# Shaping a nanobody against a bacterial four helix bundle protein

The starting design was a 122-residue nanobody, modelled against a bacterial four helix bundle protein. Nothing was measured: every structure and outcome here came from computational prediction.

Target: MSESLVYKKAFHFSIDIVNFYKTLLKDKKEYILSKQLLRCGTSVGANIKEALDAQSKPDFLSKMNIALKEASEVEYWLDLLKSIDYLDEKLYRDLMSQCIELNRMLSAIVKTVKCQVKQIKDFS

Starting nanobody: QVQLVESGGGLVQPGGSLRLSCAASGFISDFLAIGWYRQAPGKQRELVARFILASLKDYADSVKGRFTISGDNAKNTVYLQMNSLKPEDTAVYYCNANKPDSSGSGGVYDYWGQGTQVTVSS

In silico complex, binder last:
């Protein structure tokens, strides 16, 4: 019925990355940098999907950490493509904001999974 | 804001069974984690069982093989089936959910239910 929020957002991000990739091919005839962006941009969601199918906590964390690494690489390529004028400001802000949101969600998931004991209240 | 309501606690003999329910006011699929913690008097609140991203099940070693977490997405409810109960399982059982900050600030909120008492004694 409902899939996890982080997966839904990552899938939508993958669609946006694929659509941007297509514009690089068609409008800029750019075939090399665009493939790097495509790989890492779509791998975020793919690794989240693998984590959702994980049978152990270590496997889950491994896939989530890979998704985080891919999201960081996306930031690099978006910055580069923006700097060489292959990515306009409006689309850059949209893709980057989605990427940052995914990074924050994935980081929170990893932190939450590592935590097994919760204090009711204790400042020390 | 998420509300969590536990039910199903009670008094049971050793070896018995209970089923706890946690009804959530939001969609279970929106939580990073949802599940059960327990606290016995004088002890820290500890993980019992939880879903991570509505998929991975994470159990404390002390309950593996005896407790089963399950969910009903249509009812936004998470269940804890507790079998082969021991006096050591006596505690207040709390439902907990972790949800991202809806404003996009990157924070994560913990929500807690009021707790339900489980007592295992003859």
């Amino acid at each position: 019925m409902s899939e996890s929020l982080v997966y839904k957002k990552a899938f939508h991000f993958s669609i946006d990355i694929v659509n941007f990739y297509k514009t690089l091919l068609k409008d800029k005839k750019e075939y090399i940098l665009s493939k790097q962006l495509l790989r890492c941009g779509t791998s975020v969601g793919a690794n989240i999907k693998e984590a959702l199918d994980a049978q152990s906590k270590p496997d889950f964390l491994s896939k989530m950490n890979i998704a985080l690494k891919e999201a960081s690489e996306v930031e690099y390529w978006l910055d580069l493509l923006k700097s060489i004028d292959y990515l306009d400001e409006k689309l850059y802000r949209d893709l980057m904001s989605q990427c940052i949101e995914l990074n924050r969600m994935l980081s929170a998931i990893v932190k939450t999974v590592k935590c097994q004991v919760k204090q009711i209240k204790d400042f020390s | 804001q998420v509300q969590l309501v536990e039910s199903g606690g009670g008094l049971v003999q050793p070896g018995g069974s209970l089923r706890l329910s946690c009804a959530a006011s939001g969609f279970i699929s929106d939580f990073l984690a949802i599940g059960w913690y327990r606290q016995a008097p004088g002890k820290q609140r500890e993980l019992v069982a939880r879903f991570i991203l509505a998929s991975l099940k994470d159990y404390a070693d002390s309950v593996k093989g005896r407790f089963t977490i399950s969910g009903d997405n249509a009812k936004n409810t998470v269940y804890l089936q507790m079998n082969s109960l021991k006096p050591e399982d006596t505690a207040v059982y709390y439902c907990n959910a972790n949800k991202p900050d809806s404003s996009g600030s990157g924070g994560v909120y913990d929500y807690w239910g009021q707790g339900t008492q489980v007592t295992v004694s003859s």

Residues are numbered sequentially along each chain, not by an antibody scheme. The nanobody's CDR2 loop set I52, L53 and L56 against a largely hydrophobic patch that included target V6, L52, F60, I109 and V113, with L32 of CDR1 nearby. Its framework lay along the target's C-terminal tail, where the backbones of binder R45 and L47 hydrogen-bonded to those of target K118 and Q116. From CDR3, N96 and D110 also engaged target K118.

## Around CDR2

Consider R50K together with S105Y, a pair of replacements predicted to worsen binding greatly. Binder R50 had hydrogen-bonded to the backbone of target T112, V113 and C115, while S105 in CDR3 only brushed target R104. The new design could not be placed reliably on the target. Lysine keeps the charge but lacks arginine's broad, flat array of hydrogen-bond donors. That may have mattered, though the tyrosine could also have been responsible.

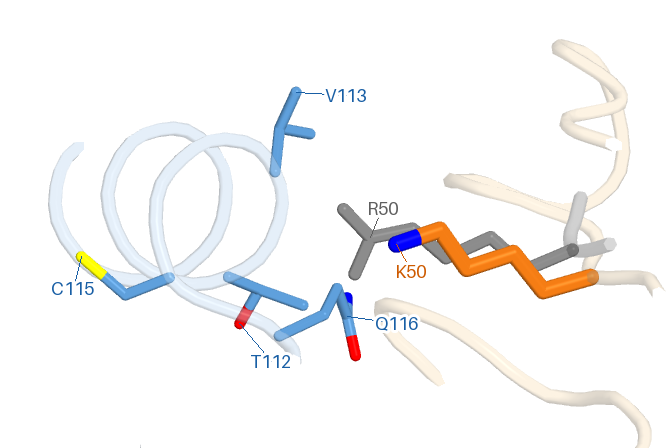
R50K, with the old side chain in gray, the new one in orange, and target T112, V113, C115 and Q116 in blue. Throughout, dashed lines are the polar contacts of just the one model drawn; only those that persist from model to model count as bonds in the text.

L32V with I52T sharply weakened predicted binding relative to the starting design. Binder L32 had rested on target A108 and I109, and I52 on target F60 and V113. No dependable binding arrangement emerged. Both replacements removed hydrophobic surface, and threonine brought a hydroxyl to a greasy patch, but their effects could not be separated.

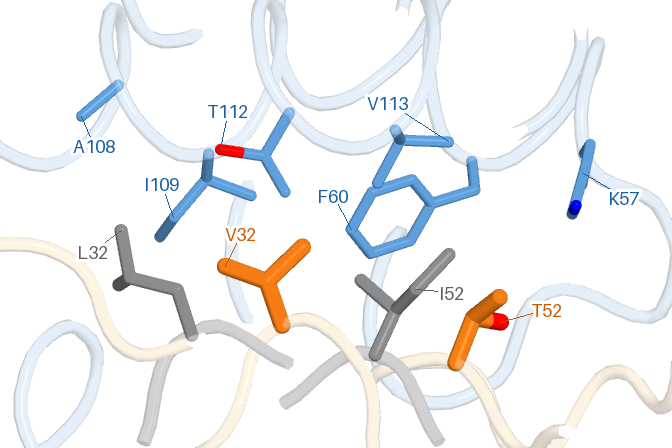
L32V and I52T, with target K57, F60, A108, I109, T112 and V113.

The I52F variant's affinity was estimated to be far below that of the best design so far, and its placement was uncertain. Phenylalanine is hydrophobic like isoleucine, but larger and flat. The space beside target F60 and V113 therefore seemed to select for shape as well as greasiness.

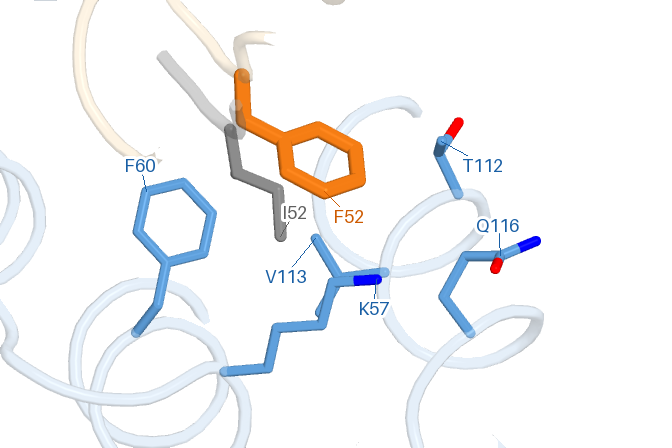
I52F beside target K57, F60, T112, V113 and Q116.

For this binder, R50L severely hindered predicted binding, again leaving no trustworthy model of the complex. Leucine removed a positive charge from the vicinity of target K57, which might sound helpful. However, its side chain cannot hydrogen-bond to the target backbone, and those bonds probably outweighed any repulsion.

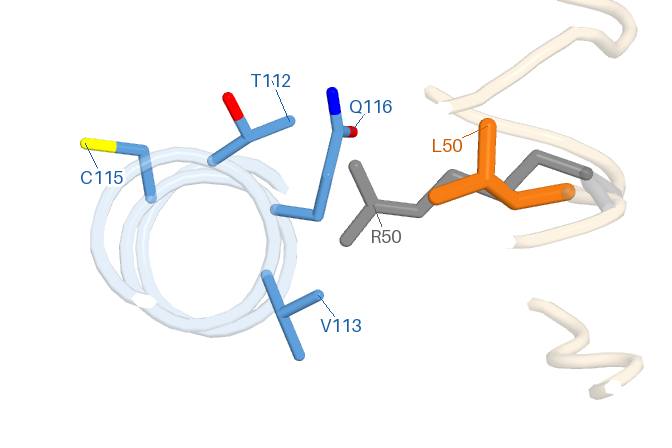
R50L beside target T112, V113, C115 and Q116.

## CDR1 and the target's N-terminus

S29T was expected to leave binding about as it was. Serine and threonine both leaned on target S2, in the N-terminal loop, and the added methyl group found no new partner. The starting design remained the best so far.

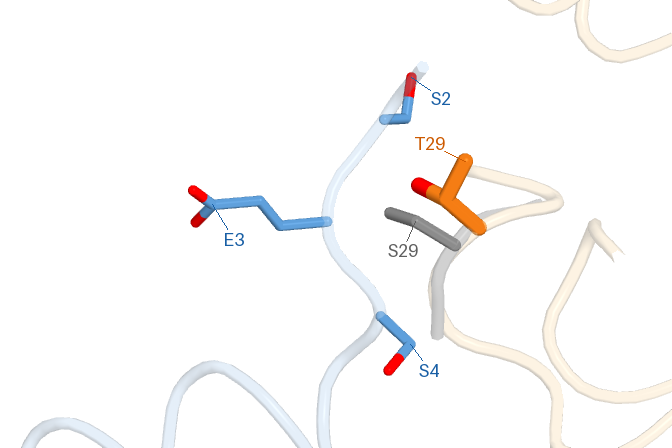
S29T near target S2, E3 and S4.

The predicted outcome of D30E was essentially no change. Neither residue kept a consistent contact with the target, so lengthening the side chain while preserving its charge had little to act on. It was not carried forward.

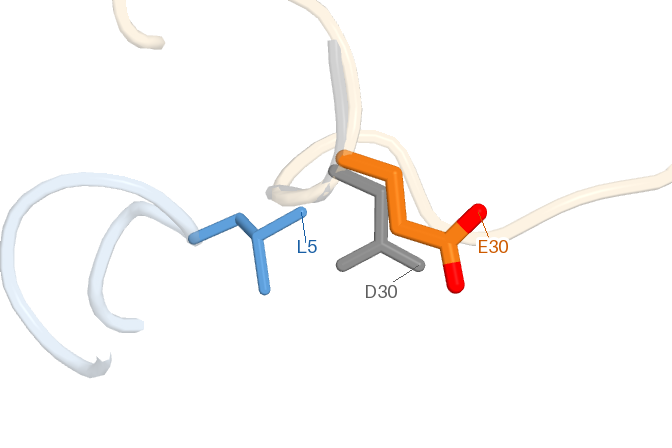
D30E near target L5.

Consider L32T, which tended to leave computed binding alone. Where leucine had met target A108 and I109, threonine met I109 and T112, and binder L53 lost touch with target I109. The position could evidently take a smaller, polar residue in this design, but with no gain, leucine stayed.

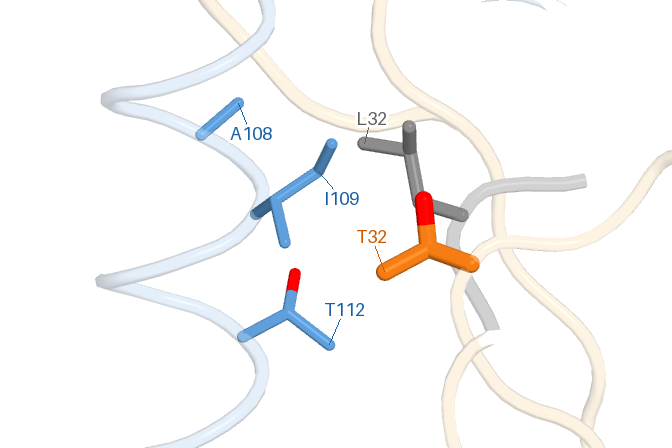
L32T with target A108, I109 and T112.

## CDR3 and the turn of CDR2

S105R weakened binding in the prediction. The binder's serine had only grazed target R104, and with arginine the complex could not be modelled with confidence. A long, positive side chain beside another arginine may have brought repulsion, crowding or both.

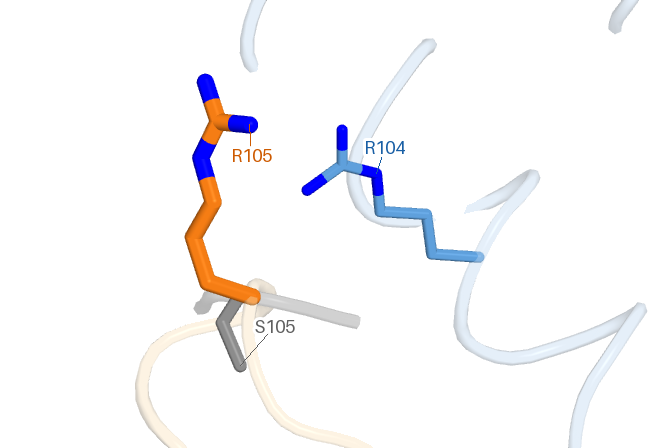
S105R next to target R104.

The A54L variant's affinity was estimated to be much higher than that of the best design so far, and the replacement was kept. Neither alanine nor leucine at this CDR2 position made lasting contact with the target; the changes appeared elsewhere. Binder D30 reached target L5, L32 reached target M105, and R50 settled against target T112 and was no longer close to target K57. Meanwhile, binder S29 left target S2, and S55 lost its hydrogen bond to the backbone of target L52. Leucine may have adjusted how the loops sat, but the contacts did not reveal how.

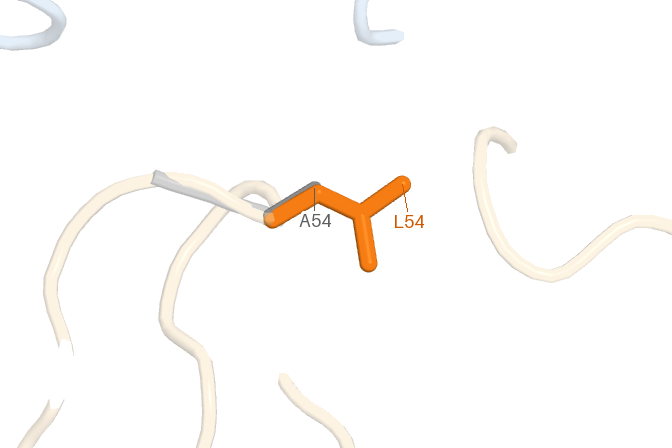
A54L, with no target residue near enough to be drawn.

For this binder, G107A helped predicted binding, and it joined A54L in the best design so far. Glycine had no regular partner on the target, and alanine only skimmed target R104, too little to explain the gain. Alanine restricts the backbone more than glycine does, so it may have steadied the flexible CDR3 loop.

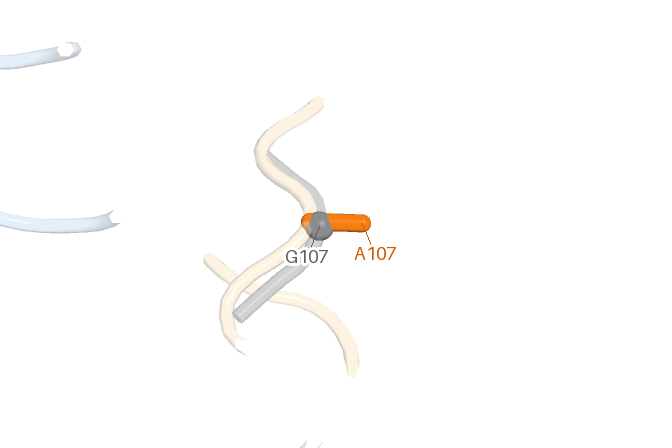
G107A, with no target residue within drawing range.

G106T was expected to weaken binding substantially. The glycine had lain lightly against target E101, R104 and M105, whereas threonine pressed on R104 alone. Binder L32 and P100 both lost target M105, with L32 turning to target A108 and T112. Binder R50 lost its packing against target T112 and was again near target K57. Unlike its neighbour, this position may have needed glycine's small size or backbone freedom.

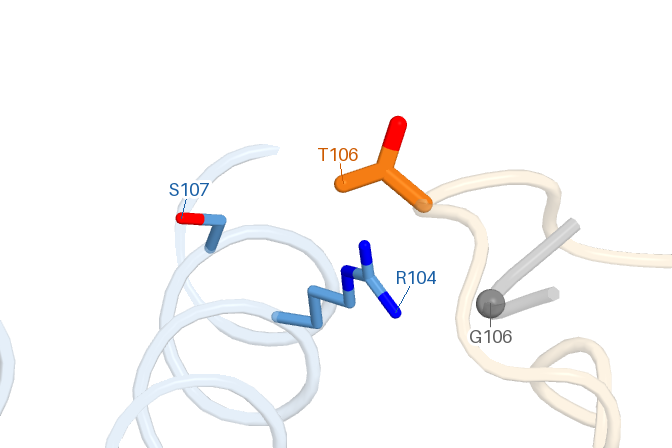
G106T with target R104 and S107, the old binder laid onto the new pose.

The computed outcome of S103G was little or no change. This CDR3 position had no persistent contact with the target before or after, so the serine hydroxyl apparently contributed little. The best design so far still carried just A54L and G107A.

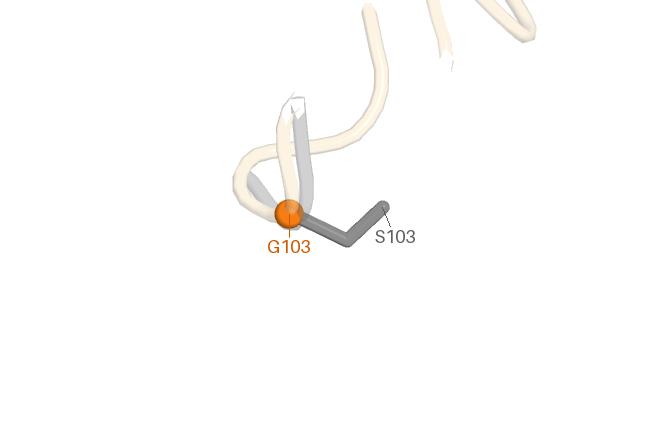
S103G, with no target residue close enough to show.

## Across the hydrophobic patch and the C-terminal tail

Consider R50P combined with N96F, which was predicted to worsen binding. Proline gave up all of the arginine's contacts, including its hydrogen bonds to the target backbone. Phenylalanine lay against target T112 in place of the asparagine's hydrogen bond to target K118. The nanobody shifted: its Q39, F51 and L54 found target I120, T112 and F60, respectively, but I52 lost target F60 and V113, and S29 lost a backbone hydrogen bond to target L5. The new packing apparently did not make up for these losses, though neither replacement could be singled out.

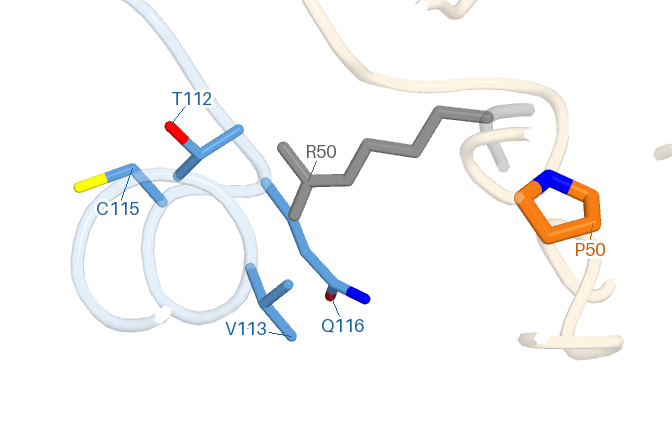
R50P with target T112, V113, C115 and Q116.

S55L greatly weakened predicted binding. The binder's serine had nestled against target L52, and leucine might seem a natural partner for another leucine. Yet the design had no reliable placement. There may have been too little room, or the CDR2 turn may have depended on a small, polar residue.

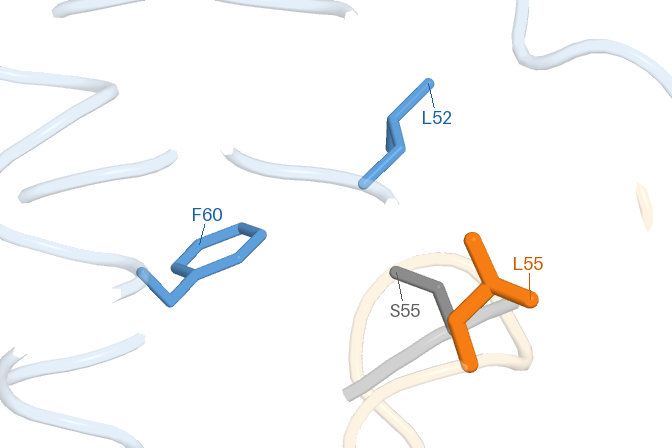
S55L beside target L52 and F60.

The affinity of the variant with L53I and N98E was estimated to be higher than that of the best design so far, and both replacements were carried forward. Isoleucine kept leucine's contacts with target V6, L52, F60 and I109, dropping only S4. In CDR3, glutamate preserved the asparagine's hydrogen bond to target T112, packed against that residue, and added a salt bridge to target K118. Binder S55 regained its hydrogen bond to the backbone of target L52, while L56 and N96 drew up against target V113 and K118, respectively. The salt bridge was an attractive explanation, but neither replacement was tested alone.

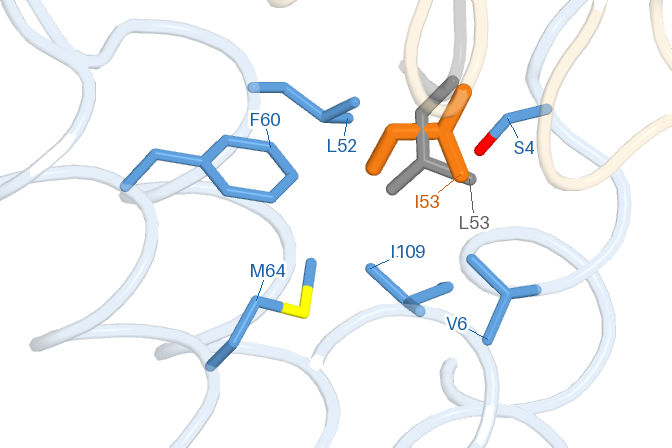
L53I among target S4, V6, L52, F60, M64 and I109.

For this binder, S105W strongly hindered predicted binding. By then the backbone of S105 was hydrogen-bonded to target R104. Tryptophan instead lay on target M105 and A108, and the nanobody moved. Binder S29 and R45 lost their backbone hydrogen bonds to target L5 and K118, and L32 lost target M105. Tyrosine and arginine had also appeared here in poorer designs, suggesting that bulk was hard to accommodate.

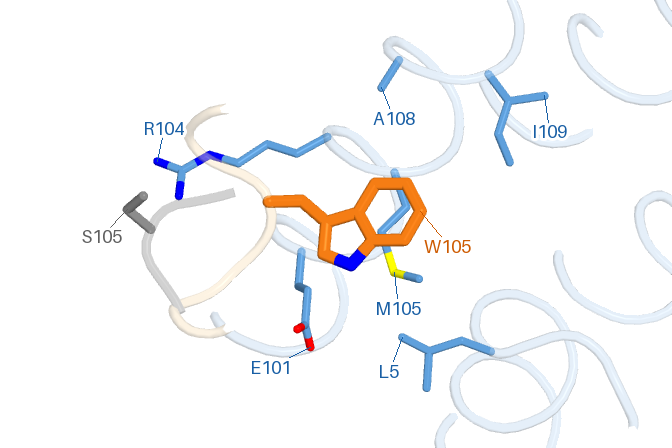
S105W with target L5, E101, R104, M105, A108 and I109, the old binder laid onto the new pose.

R50F was expected to weaken binding markedly. The ring touched target T112 and Q116 but could not reproduce arginine's hydrogen bonds to the backbone of target T112 and C115. The framework also loosened from the tail: binder R45 and L47 lost their backbone pairing with target K118 and Q116, and R45 lost target I120. Arginine seemed to help hold the tail in position.

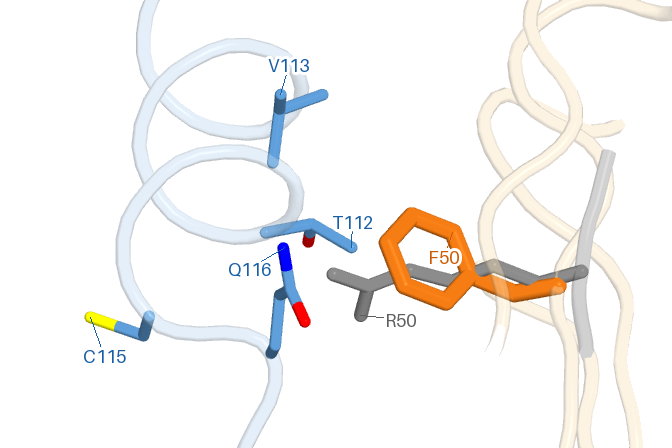
R50F against target T112, V113, C115 and Q116.

The predicted outcome of L32V, this time alone, was a loss. Valine kept target I109 but exchanged target M105 for T112. Binder D30, D58 and G104 gained contacts with target L5, Q116 and R104, respectively, while R45, L47 and N96 lost their hydrogen bonds to the tail. Leucine's reach to target M105 may have mattered. The similarly sized threonine had been tolerated, but in the starting design, before that contact existed.

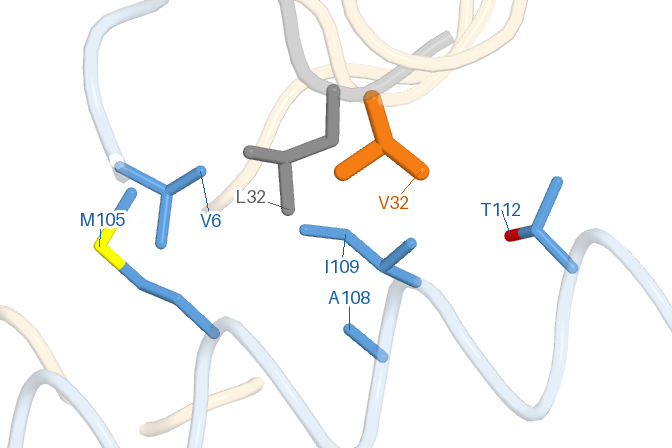
L32V with target V6, M105, A108, I109 and T112.

## What this target wants from a binder

The best design overall carried L53I, A54L, N98E and G107A. It was predicted to bind far better than the starting design, with a confidently modelled interface.

Final nanobody: QVQLVESGGGLVQPGGSLRLSCAASGFISDFLAIGWYRQAPGKQRELVARFIILSLKDYADSVKGRFTISGDNAKNTVYLQMNSLKPEDTAVYYCNAEKPDSSGSGAVYDYWGQGTQVTVSS

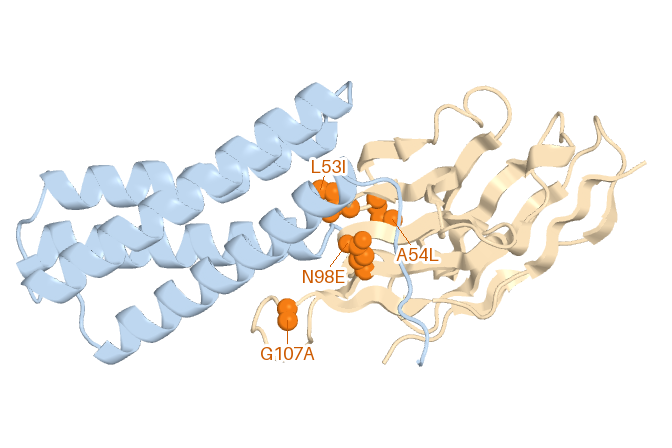
The whole final complex, with the target in pale blue, the binder in pale orange and side chains that differ from the start as orange spheres.

The predictions favored well-fitted aliphatic side chains on the target's hydrophobic patch: binder I52, I53 and L56 around target F60, and L32 reaching target M105 and I109. Along the tail, they favored polar anchors. Binder R50 hydrogen-bonded to the target backbone, while R45 and L47 paired with it through their own backbones. Target K118 was met by the negative charges of binder E98 and D110, a hydrogen bond from N96, and the rings of Y37 and W112. Binder D58 added a salt bridge to target K57.

The predictions also favored leucine at binder position 54 and alanine at 107, apparently for indirect reasons, and small residues at 55, 105 and 106. They argued against replacing binder R50, putting an aromatic ring at 52, or adding bulk where the loops already ran close to the target. A new local contact was a poor trade when the backbone hydrogen bonds to the tail were lost along the way.